Design review: a nanobody against a GIY-YIG domain-containing protein

The target is a GIY-YIG domain-containing protein from Candidatus Magasanikbacteria, and the sequence used may be one domain of it.

Target sequence: MSEKNILYILQSLSHKDKFYVGITNRENERIDEHNRGQTISTKKYRPWKVIYTEEFENKSESMKREKYLKSINGYKERLEIIEKNKTK

Starting nanobody, numbered sequentially along the chain and not by an antibody scheme: QVQLVESGGGLVQAGGSLRLSCAASGSSVTILIMGWYRQAPGKQRELVAVISSSGITYYADSVEGRSTISSDNAKNTVYLQLSSLKPEDTAVYYCNAYVSLRRRGGIFADYWGQGTQVTVSS

This is the structural model for those sequences.
């Protein structure tokens, strides 16, 4: 089966108050890329684990969701998702 | 389903050393991160050390400089060497494995061992 379009949220294991929202069609590989330090914005707070995912039928929908959750209009929902799923 | 088997706990004098081992077994999982957490009586479980499948390590401040985490990926086994042990290191130590349950991702799980007691006496 082909990979689906995934929105994911990461939580840092080294800094439990740091989170990252991203999208991918290669979730396991993408998470490993973060932990290898291939993404500047996540490198400092390695290692990371995925605390939340959403699947989408196409990339356009996952991109819209990512933009929303990263925006001022979506920040409350992002925080609610994080609170529900984070490691405390 | 993943099973984690811990070993190496016990009673040790302050200043001593211990080596904890944790072997993971189970079907069809990709292990992304393994490591150790600990819980002292009346306290929350806290991270001690973790290692990713690519070898990136993190240590809690309380054990940095006196601990080494390593892995044998061929055996799905992680080791934690603790040295210069202090009474405040007394806790139940739990092995943790963070895994992907599907090749394509989207489903992740934490698996925990039953814990091994480490007691450090003065």
């Amino acid at each position: 089966m082909s990979e689906k379009n995934i929105l994911y949220i990461l939580q840092s294991l080294s800094h439990k108050d740091k989170f990252y929202v991203g999208i991918t069609n290669r979730e396991n590989e993408r998470i490993d890329e973060h932990n290898r330090g291939q993404t500047i914005s996540t490198k400092k707070y390695r290692p990371w684990k995925v605390i939340y995912t959403e699947e989408f039928e196409n990339k356009s929908e996952s991109m819209k969701r990512e933009k929303y959750l990263k925006s001022i209009n979506g920040y409350k929902e992002r925080l609610e998702i994080i609170e529900k799923n984070k490691t405390k | 389903q993943v099973q984690l088997v811990e070993s190496g706990g016990g009673l040790v004098q302050a200043g001593g050393s211990l080596r904890l081992s944790c072997a993971a077994s189970g079907s069809s999982v990709t292990i992304l991160i393994m490591g150790w957490y600990r819980q002292a009586p009346g306290k929350q479980r806290e991270l001690v050390a973790v290692i990713s499948s690519s070898g990136i390590t993190y240590y809690a401040d309380s054990v940095e400089g006196r601990s080494t985490i390593s892995s044998d990926n061929a055996k799905n086994t992680v080791y934690l060497q603790l040295s210069s042990l202090k009474p405040e290191d007394t806790a139940v130590y739990y092995c943790n494995a963070y895994v992907s349950l599907r090749r394509r991702g989207g489903i992740f799980a934490d698996y925990w061992g039953q814990g091994t007691q480490v007691t450090v006496s003065s």

Structures and outcomes alike are computed; the changes in binding given here are predictions, not measurements. "The template" means the best design so far.

On this prediction, S100N with F108Y would make binding stronger, and both mutations passed into the template. Both positions are in CDR3. The binder's S100 had hydrogen-bonded to the target's N28, and N100 held no steady contact. F108 had packed on E27, I31 and V50; Y108 packed on V50 and I51 and added a hydrogen bond to E27. A plausible reason for the gain is that tyrosine keeps the aromatic ring and adds a polar hydroxyl near an acidic residue.

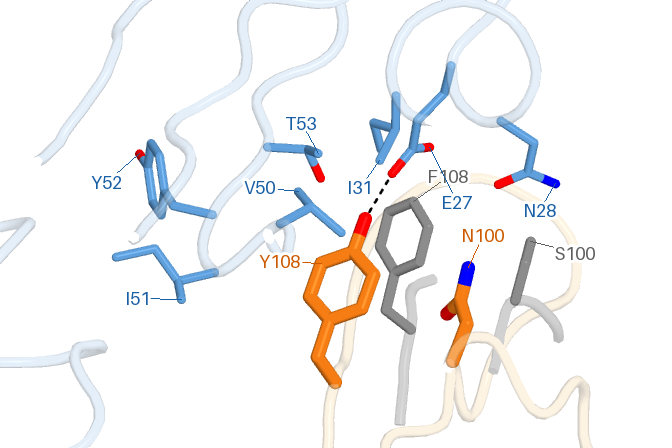
Close-up of S100N and F108Y, with the old side chains gray, the new ones orange and the target's residues, among them E27, N28 and V50, blue. The close-ups each come from a single predicted structure, whose polar contacts are dashed; the description keeps to bonds found in a majority of the models.

Against the target, L32Q, Y58Q and G105K together make for a much worse binder, as predicted, and the template stayed as it was. L32 in CDR1 and G105 in CDR3 had made only marginal contact, L32 with V50 and G105 with E27, T53 and E55. Y58 in CDR2 had done more, packing on S14, R46 and P47. The variant gave no dependable placement, so its new contacts cannot be read. Glutamine's lack of an aromatic ring at 58 may have contributed.

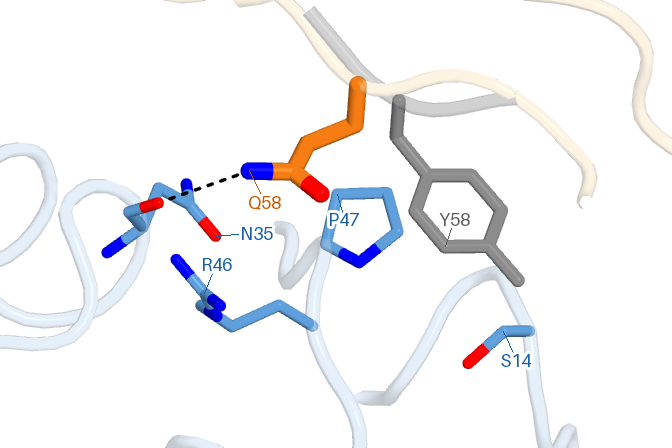
Close-up of Y58Q beside the target's S14, N35, R46 and P47.

The variant carrying Y58L and Y108W is predicted to associate with the target far less readily than the template, which was kept. Y58 had packed on S14, R46 and P47, while Y108 had packed on V50 and I51 and hydrogen-bonded to E27. Neither replacement could be placed with confidence. Leucine is greasy but has no ring to lay against P47, and tryptophan is bulkier than tyrosine and lacks its hydroxyl; either change could be the cause, and the pairing does not say which.

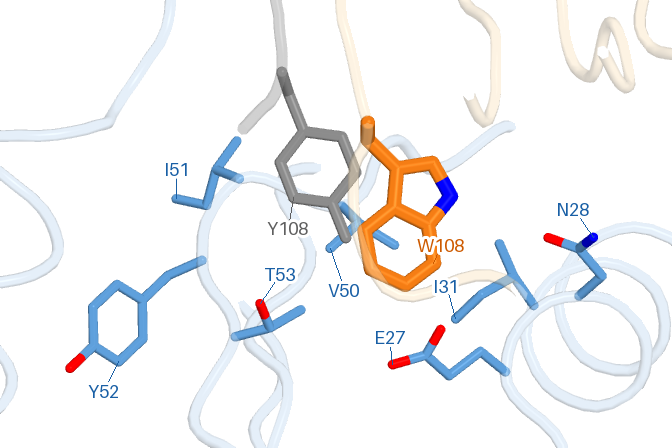
Close-up of Y108W, with target residues including E27, V50, I51 and T53.

What is modeled in this case is Y98S with D110L, and it appears to impair binding to the target severely, so neither mutation was kept. Both residues are in CDR3. The side chain of Y98 had packed on K49 and V50 and hydrogen-bonded to the backbone of V50, and D110 had formed a salt bridge with K49. The model of the variant was too uncertain to show what replaced these contacts. Leucine carries no charge to pair with the lysine, which is one likely part of the loss.

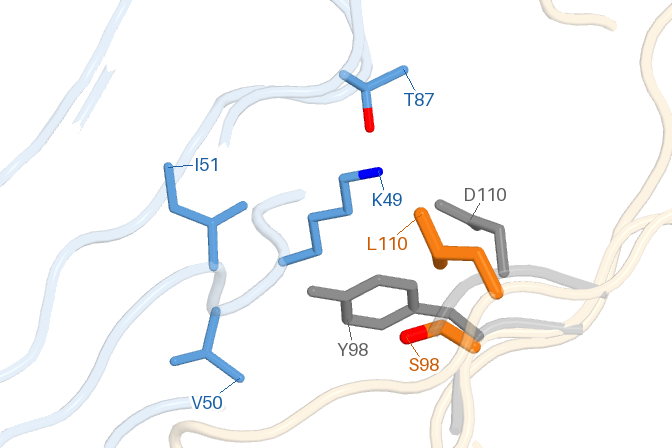
Close-up of Y98S and D110L near the target's K49, V50, I51 and T87, with the variant laid onto the earlier design's pose.

Once the R104D and Y108L variant is adopted, the binder is expected to bind the target far more loosely; the template was left alone. R104 in CDR3 had only grazed K4, so little contact was at stake there. Y108 had more to lose: its packing on V50 and I51 and its hydrogen bond to E27. No trustworthy pose came back for the variant. Leucine can be buried but cannot hydrogen-bond through its side chain, which may be why it serves poorly in this mixed setting.

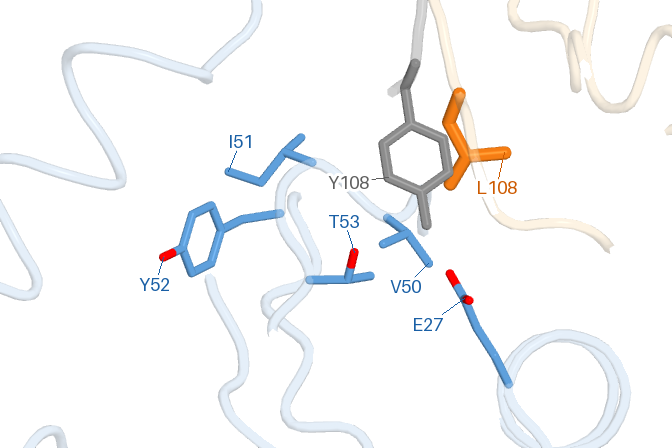
Close-up of Y108L, with the target's E27, V50, I51, Y52 and T53.

On this prediction, Y58F with Y98H would make binding stronger, and both became part of the template. F58 still packed on R46 and P47, with N35 taking the place of S14. H98 kept everything Y98 had, packing on K49 and V50 and hydrogen-bonding to the backbone of V50. Nearby, the framework residue L47 now packed on L13. The new side chains preserve the aromatic character of both positions, but the contacts do not show clearly where the improvement comes from.

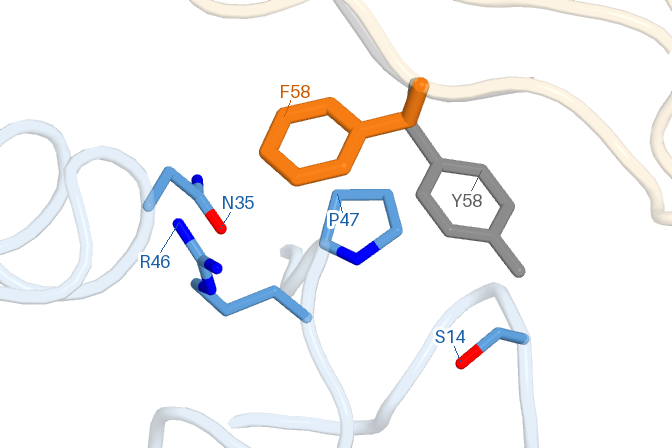
Close-up of Y58F beside the target's S14, N35, R46 and P47.

Against the target, I33M with N100S makes for a better binder by the model's estimate, and both were carried forward, returning position 100 to its starting serine. I33 in CDR1 had packed on L13; M33 packed on L13 and also K49, perhaps because methionine is longer and more flexible. N100 had by then packed on N28 and hydrogen-bonded to it, whereas S100 had no steady contact. Y108 gained a hydrogen bond to T53. The gain belongs to the pair, since neither mutation was tried alone.

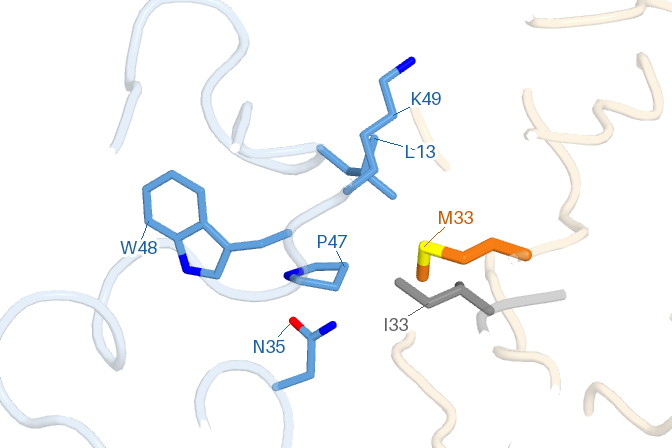
Close-up of I33M, with the target's L13, N35, P47, W48 and K49.

The variant with F58Y, Y108V and D110S is predicted to associate far less readily than the template, which did not change. In the template, Y108 packed along V50, I51, Y52 and T53 and hydrogen-bonded to E27 and T53, while D110 paired with K49 and hydrogen-bonded to T87. F58 packed on R46 and P47. The variant's own interface could not be modeled reliably. Valine is too small to cover what tyrosine covered, and serine has no charge to offer K49, so both changes plausibly hurt.

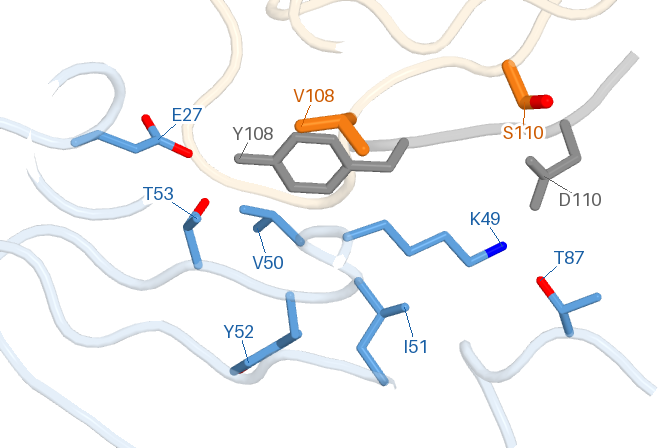
Close-up of Y108V and D110S, with target residues including E27, K49, T53 and T87.

What is modeled in this case is I56K, H98E and G105N, and it appears to impair binding to the target greatly, so the template stood. I56 in CDR2 had packed on D32, N35 and R36. H98 had packed on K49 and hydrogen-bonded to the backbone of V50, and G105 had only brushed T53. The prediction did not settle on a position for the variant. Lysine at 56 would bring a positive charge toward R36, a possible source of strain. Glutamate at 98 might have been expected to suit K49, yet it did not rescue the combination.

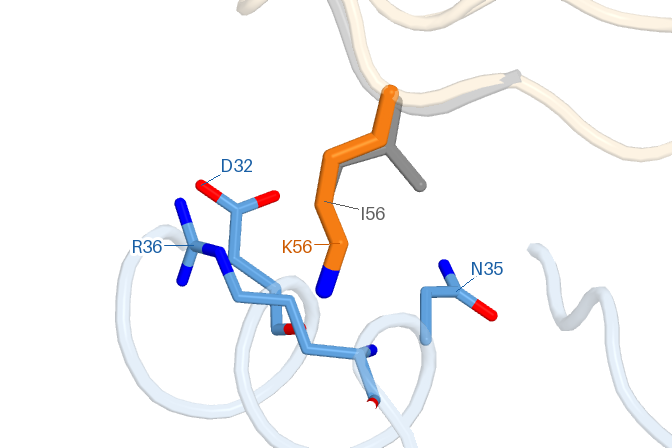
Close-up of I56K near the target's D32, N35 and R36, with the variant laid onto the earlier design's pose.

Once the M33F and S54L variant is adopted, the binder is predicted to bind the target far more loosely, and the template was retained. Here the contacts were visible. F33 packed on L13, W48 and K49, one residue more than M33 had. In CDR2, S54 had hydrogen-bonded to D32; L54 packed on it instead. L47 gained packing on S14, while V50 lost P47 and I56 lost N35. These modest shifts do not account for so large a drop.

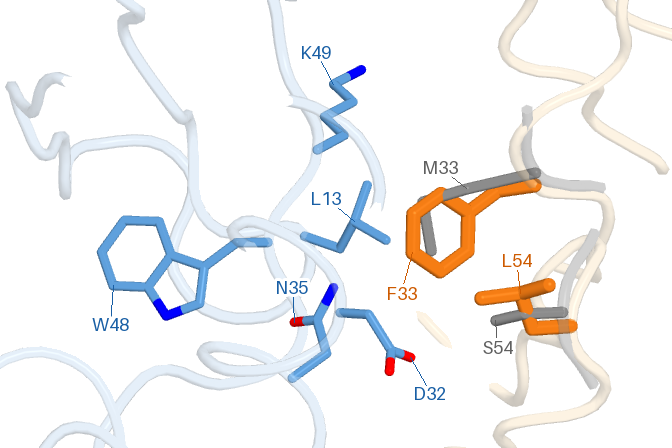
Close-up of M33F and S54L, with target residues including L13, D32, W48 and K49.

On this prediction, V50A with Y108R would make binding weaker, and neither mutation was kept. The binder's V50, in CDR2, had packed on L13 and P47, which A50 scarcely reached. R108 formed a salt bridge with E27 and still packed on V50 and I51 of the target, but lost Y108's contacts with Y52 and T53. M33 also lost K49, while L47 gained S14 and D110 gained packing on T87. Perhaps a new salt bridge did not repay the lost aromatic packing and the smaller side chain at 50.

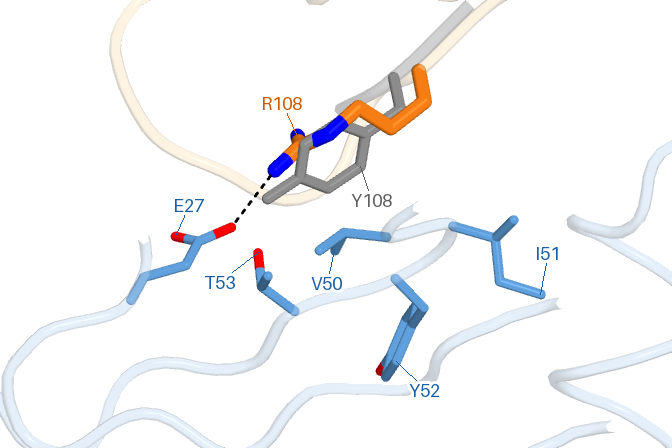
Close-up of Y108R, with the target's E27, V50, I51, Y52 and T53.

Against the target, R104K with G106A makes for an essentially unchanged binder in the model, and the template stayed in place. R104 had packed on K4 despite their like charges, and K104 made no steady contact. G106 had hydrogen-bonded to T53 through its backbone; A106 merely skimmed that residue. Losing a contact between two positive charges may cost little, which could offset the lost hydrogen bond.

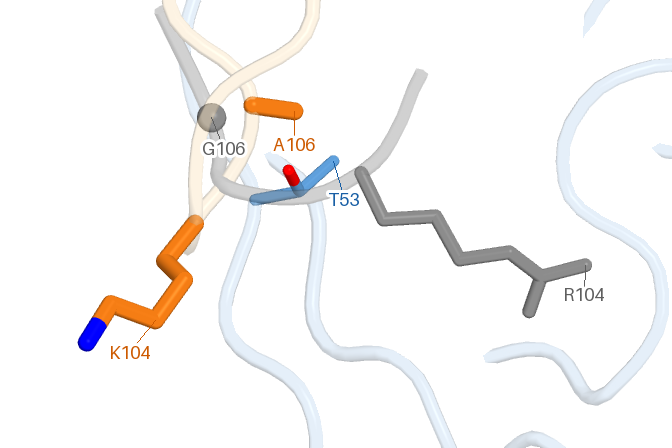
Close-up of R104K and G106A near the target's T53, with the old binder laid onto the new pose.

The variant with L32R, S54G and I56V is predicted to associate more readily than the template, and all three mutations were carried forward. R32 hydrogen-bonded to N28, where L32 had barely met V50. G54 gave up the hydrogen bond to D32, but the neighboring S52 now made one. V56 packed on D32, N35 and R36 just as I56 had. There were losses too: M33 let go of L13 and K49, and the binder's V50 let go of L13. Polar partners for N28 and D32 may explain part of the gain, though no single mutation can claim it.

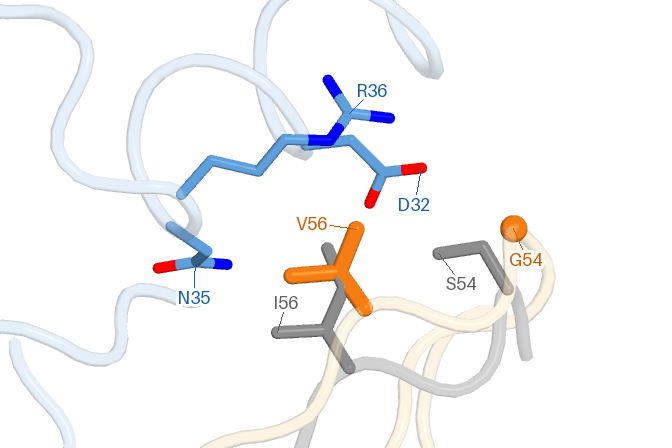
Close-up of S54G and I56V, with the target's D32, N35 and R36.

What is modeled in this case is F58Y with H98K, and it appears to impair binding to the target drastically, so the template was unchanged. Y58 kept the packing on R46 and P47 and added a hydrogen bond to the backbone of R46. K98 packed on L13 and K49, but its positive charge sat close to that of K49, and the hydrogen bond to the backbone of V50 was gone. G106 lost its bond to T53 and D110 its bond to T87, while R32 gained packing on N28. Repulsion between the two lysines is a reasonable suspect.

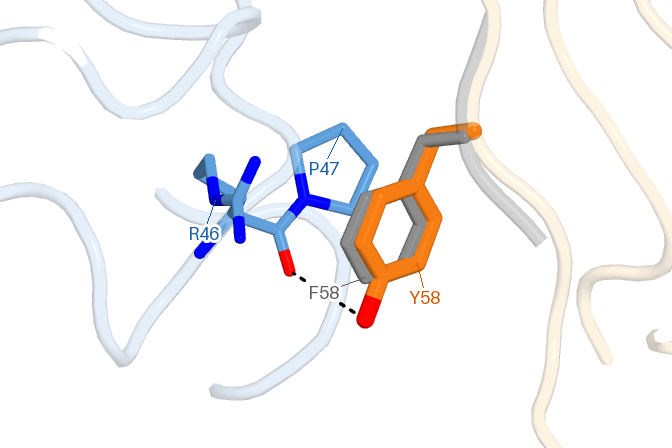
Close-up of F58Y beside the target's R46 and P47.

Once the S52I, V56G and F58D variant is adopted, the binder is expected to bind the target far more loosely, and the template was preserved. All three positions are in CDR2. S52 had hydrogen-bonded to D32, V56 had packed on D32, N35 and R36, and F58 on R46 and P47. No firm pose emerged to show the new arrangement. Glycine has no side chain to pack and aspartate no ring, so a loss of packing across this loop is a likely contributor.

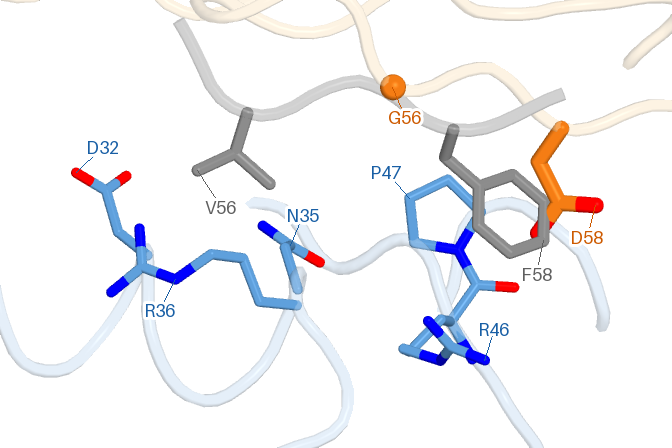
Close-up of V56G and F58D, with target residues including D32, R36, R46 and P47.

On this prediction, R32L with F58Y would make binding no different to any meaningful degree, and the template was not altered. L32 gave up the hydrogen bond to N28 and only lightly touched N28 and V50. Y58 again packed on R46 and P47 and hydrogen-bonded to the backbone of R46. One small gain may have balanced one small loss, but the pair cannot show that directly.

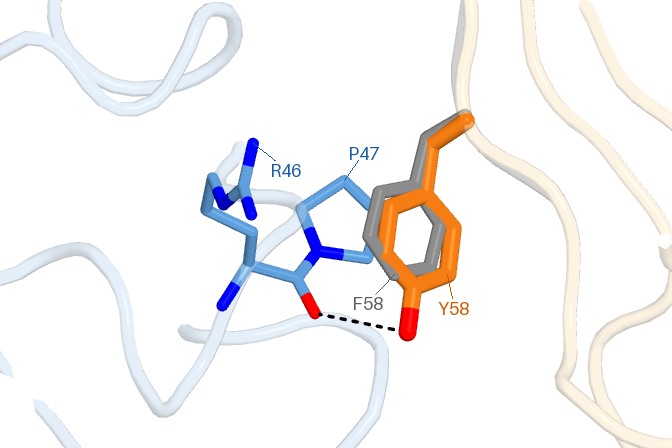
Close-up of F58Y in the variant that also carries R32L, with the target's R46 and P47.

Against the target, G54L with F58P makes for a worse binder, again by prediction, and the template was kept. G54 had barely touched D32, whereas L54 packed on N28 and D32. F58 had packed on R46 and P47; P58 packed on N35 and P47, losing R46. Proline is smaller than phenylalanine and has no aromatic ring, which may matter more here than the extra contacts of leucine.

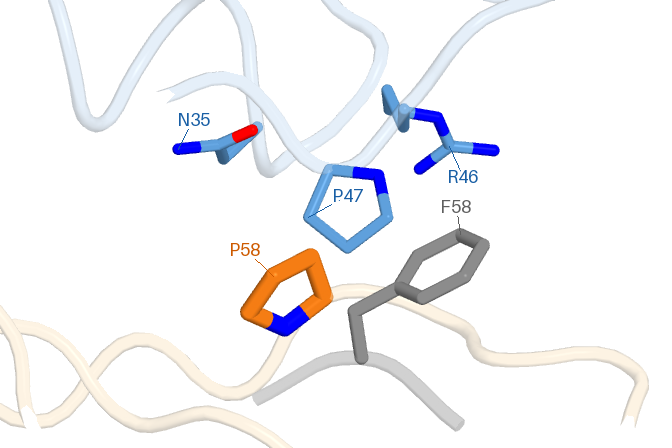
Close-up of F58P beside the target's N35, R46 and P47.

The best design overall is therefore the template that took in L32R, S54G and I56V, on top of I33M, Y58F, Y98H and F108Y. It is predicted to bind far better than the starting nanobody.

Final design: QVQLVESGGGLVQAGGSLRLSCAASGSSVTIRMMGWYRQAPGKQRELVAVISSGGVTFYADSVEGRSTISSDNAKNTVYLQLSSLKPEDTAVYYCNAHVSLRRRGGIYADYWGQGTQVTVSS

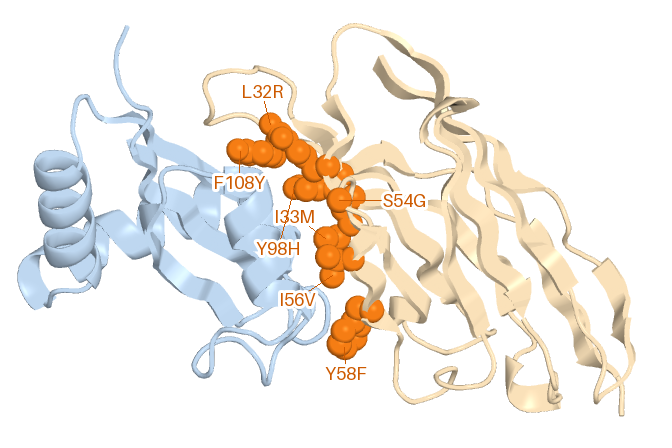
The whole final complex, with the target pale blue, the binder pale orange and the side chains that differ from the start shown as orange spheres.

What the predictions favor is a binder that meets this target with a few well-matched side chains. Every variant changed at least two residues, so these lessons are leanings, not proofs. Position 108 favors tyrosine, which packs along the strand from V50 to T53 and hydrogen-bonds to E27 and T53; tryptophan, leucine, valine and arginine all appeared in weaker variants. Position 110 favors aspartate, which pairs with K49 and reaches T87; the uncharged leucine and serine both came with large losses. Position 98 favors histidine, with tyrosine a workable start, because each can pack on K49 and hydrogen-bond to the backbone of V50. Serine, glutamate and lysine there are best avoided.

In CDR2, position 58 wants an aromatic ring against R46 and P47. Phenylalanine is in the final design and tyrosine looks tolerable, while glutamine, leucine, aspartate and proline all coincided with losses. Position 56 suits a branched, greasy side chain, valine or isoleucine, over D32, N35 and R36, not lysine or glycine. Position 54 seems to prefer something small, since leucine fared poorly in both of its pairings. Serine at 52 offers D32 a hydrogen bond, and valine at 50 gives P47 a surface that alanine barely supplies.

Elsewhere the evidence is thinner. Methionine at 33 came with a gain and phenylalanine with a large loss, for reasons the contacts leave open. Arginine at 32 can hydrogen-bond to N28, but leucine may do nearly as well. Serine and asparagine at 100 each arrived in an improved pair, so that choice is unsettled. Positions 104 and 106 tolerated lysine and alanine together, which makes them reasonable places to vary while the aromatic, acidic and greasy contacts above are held fixed.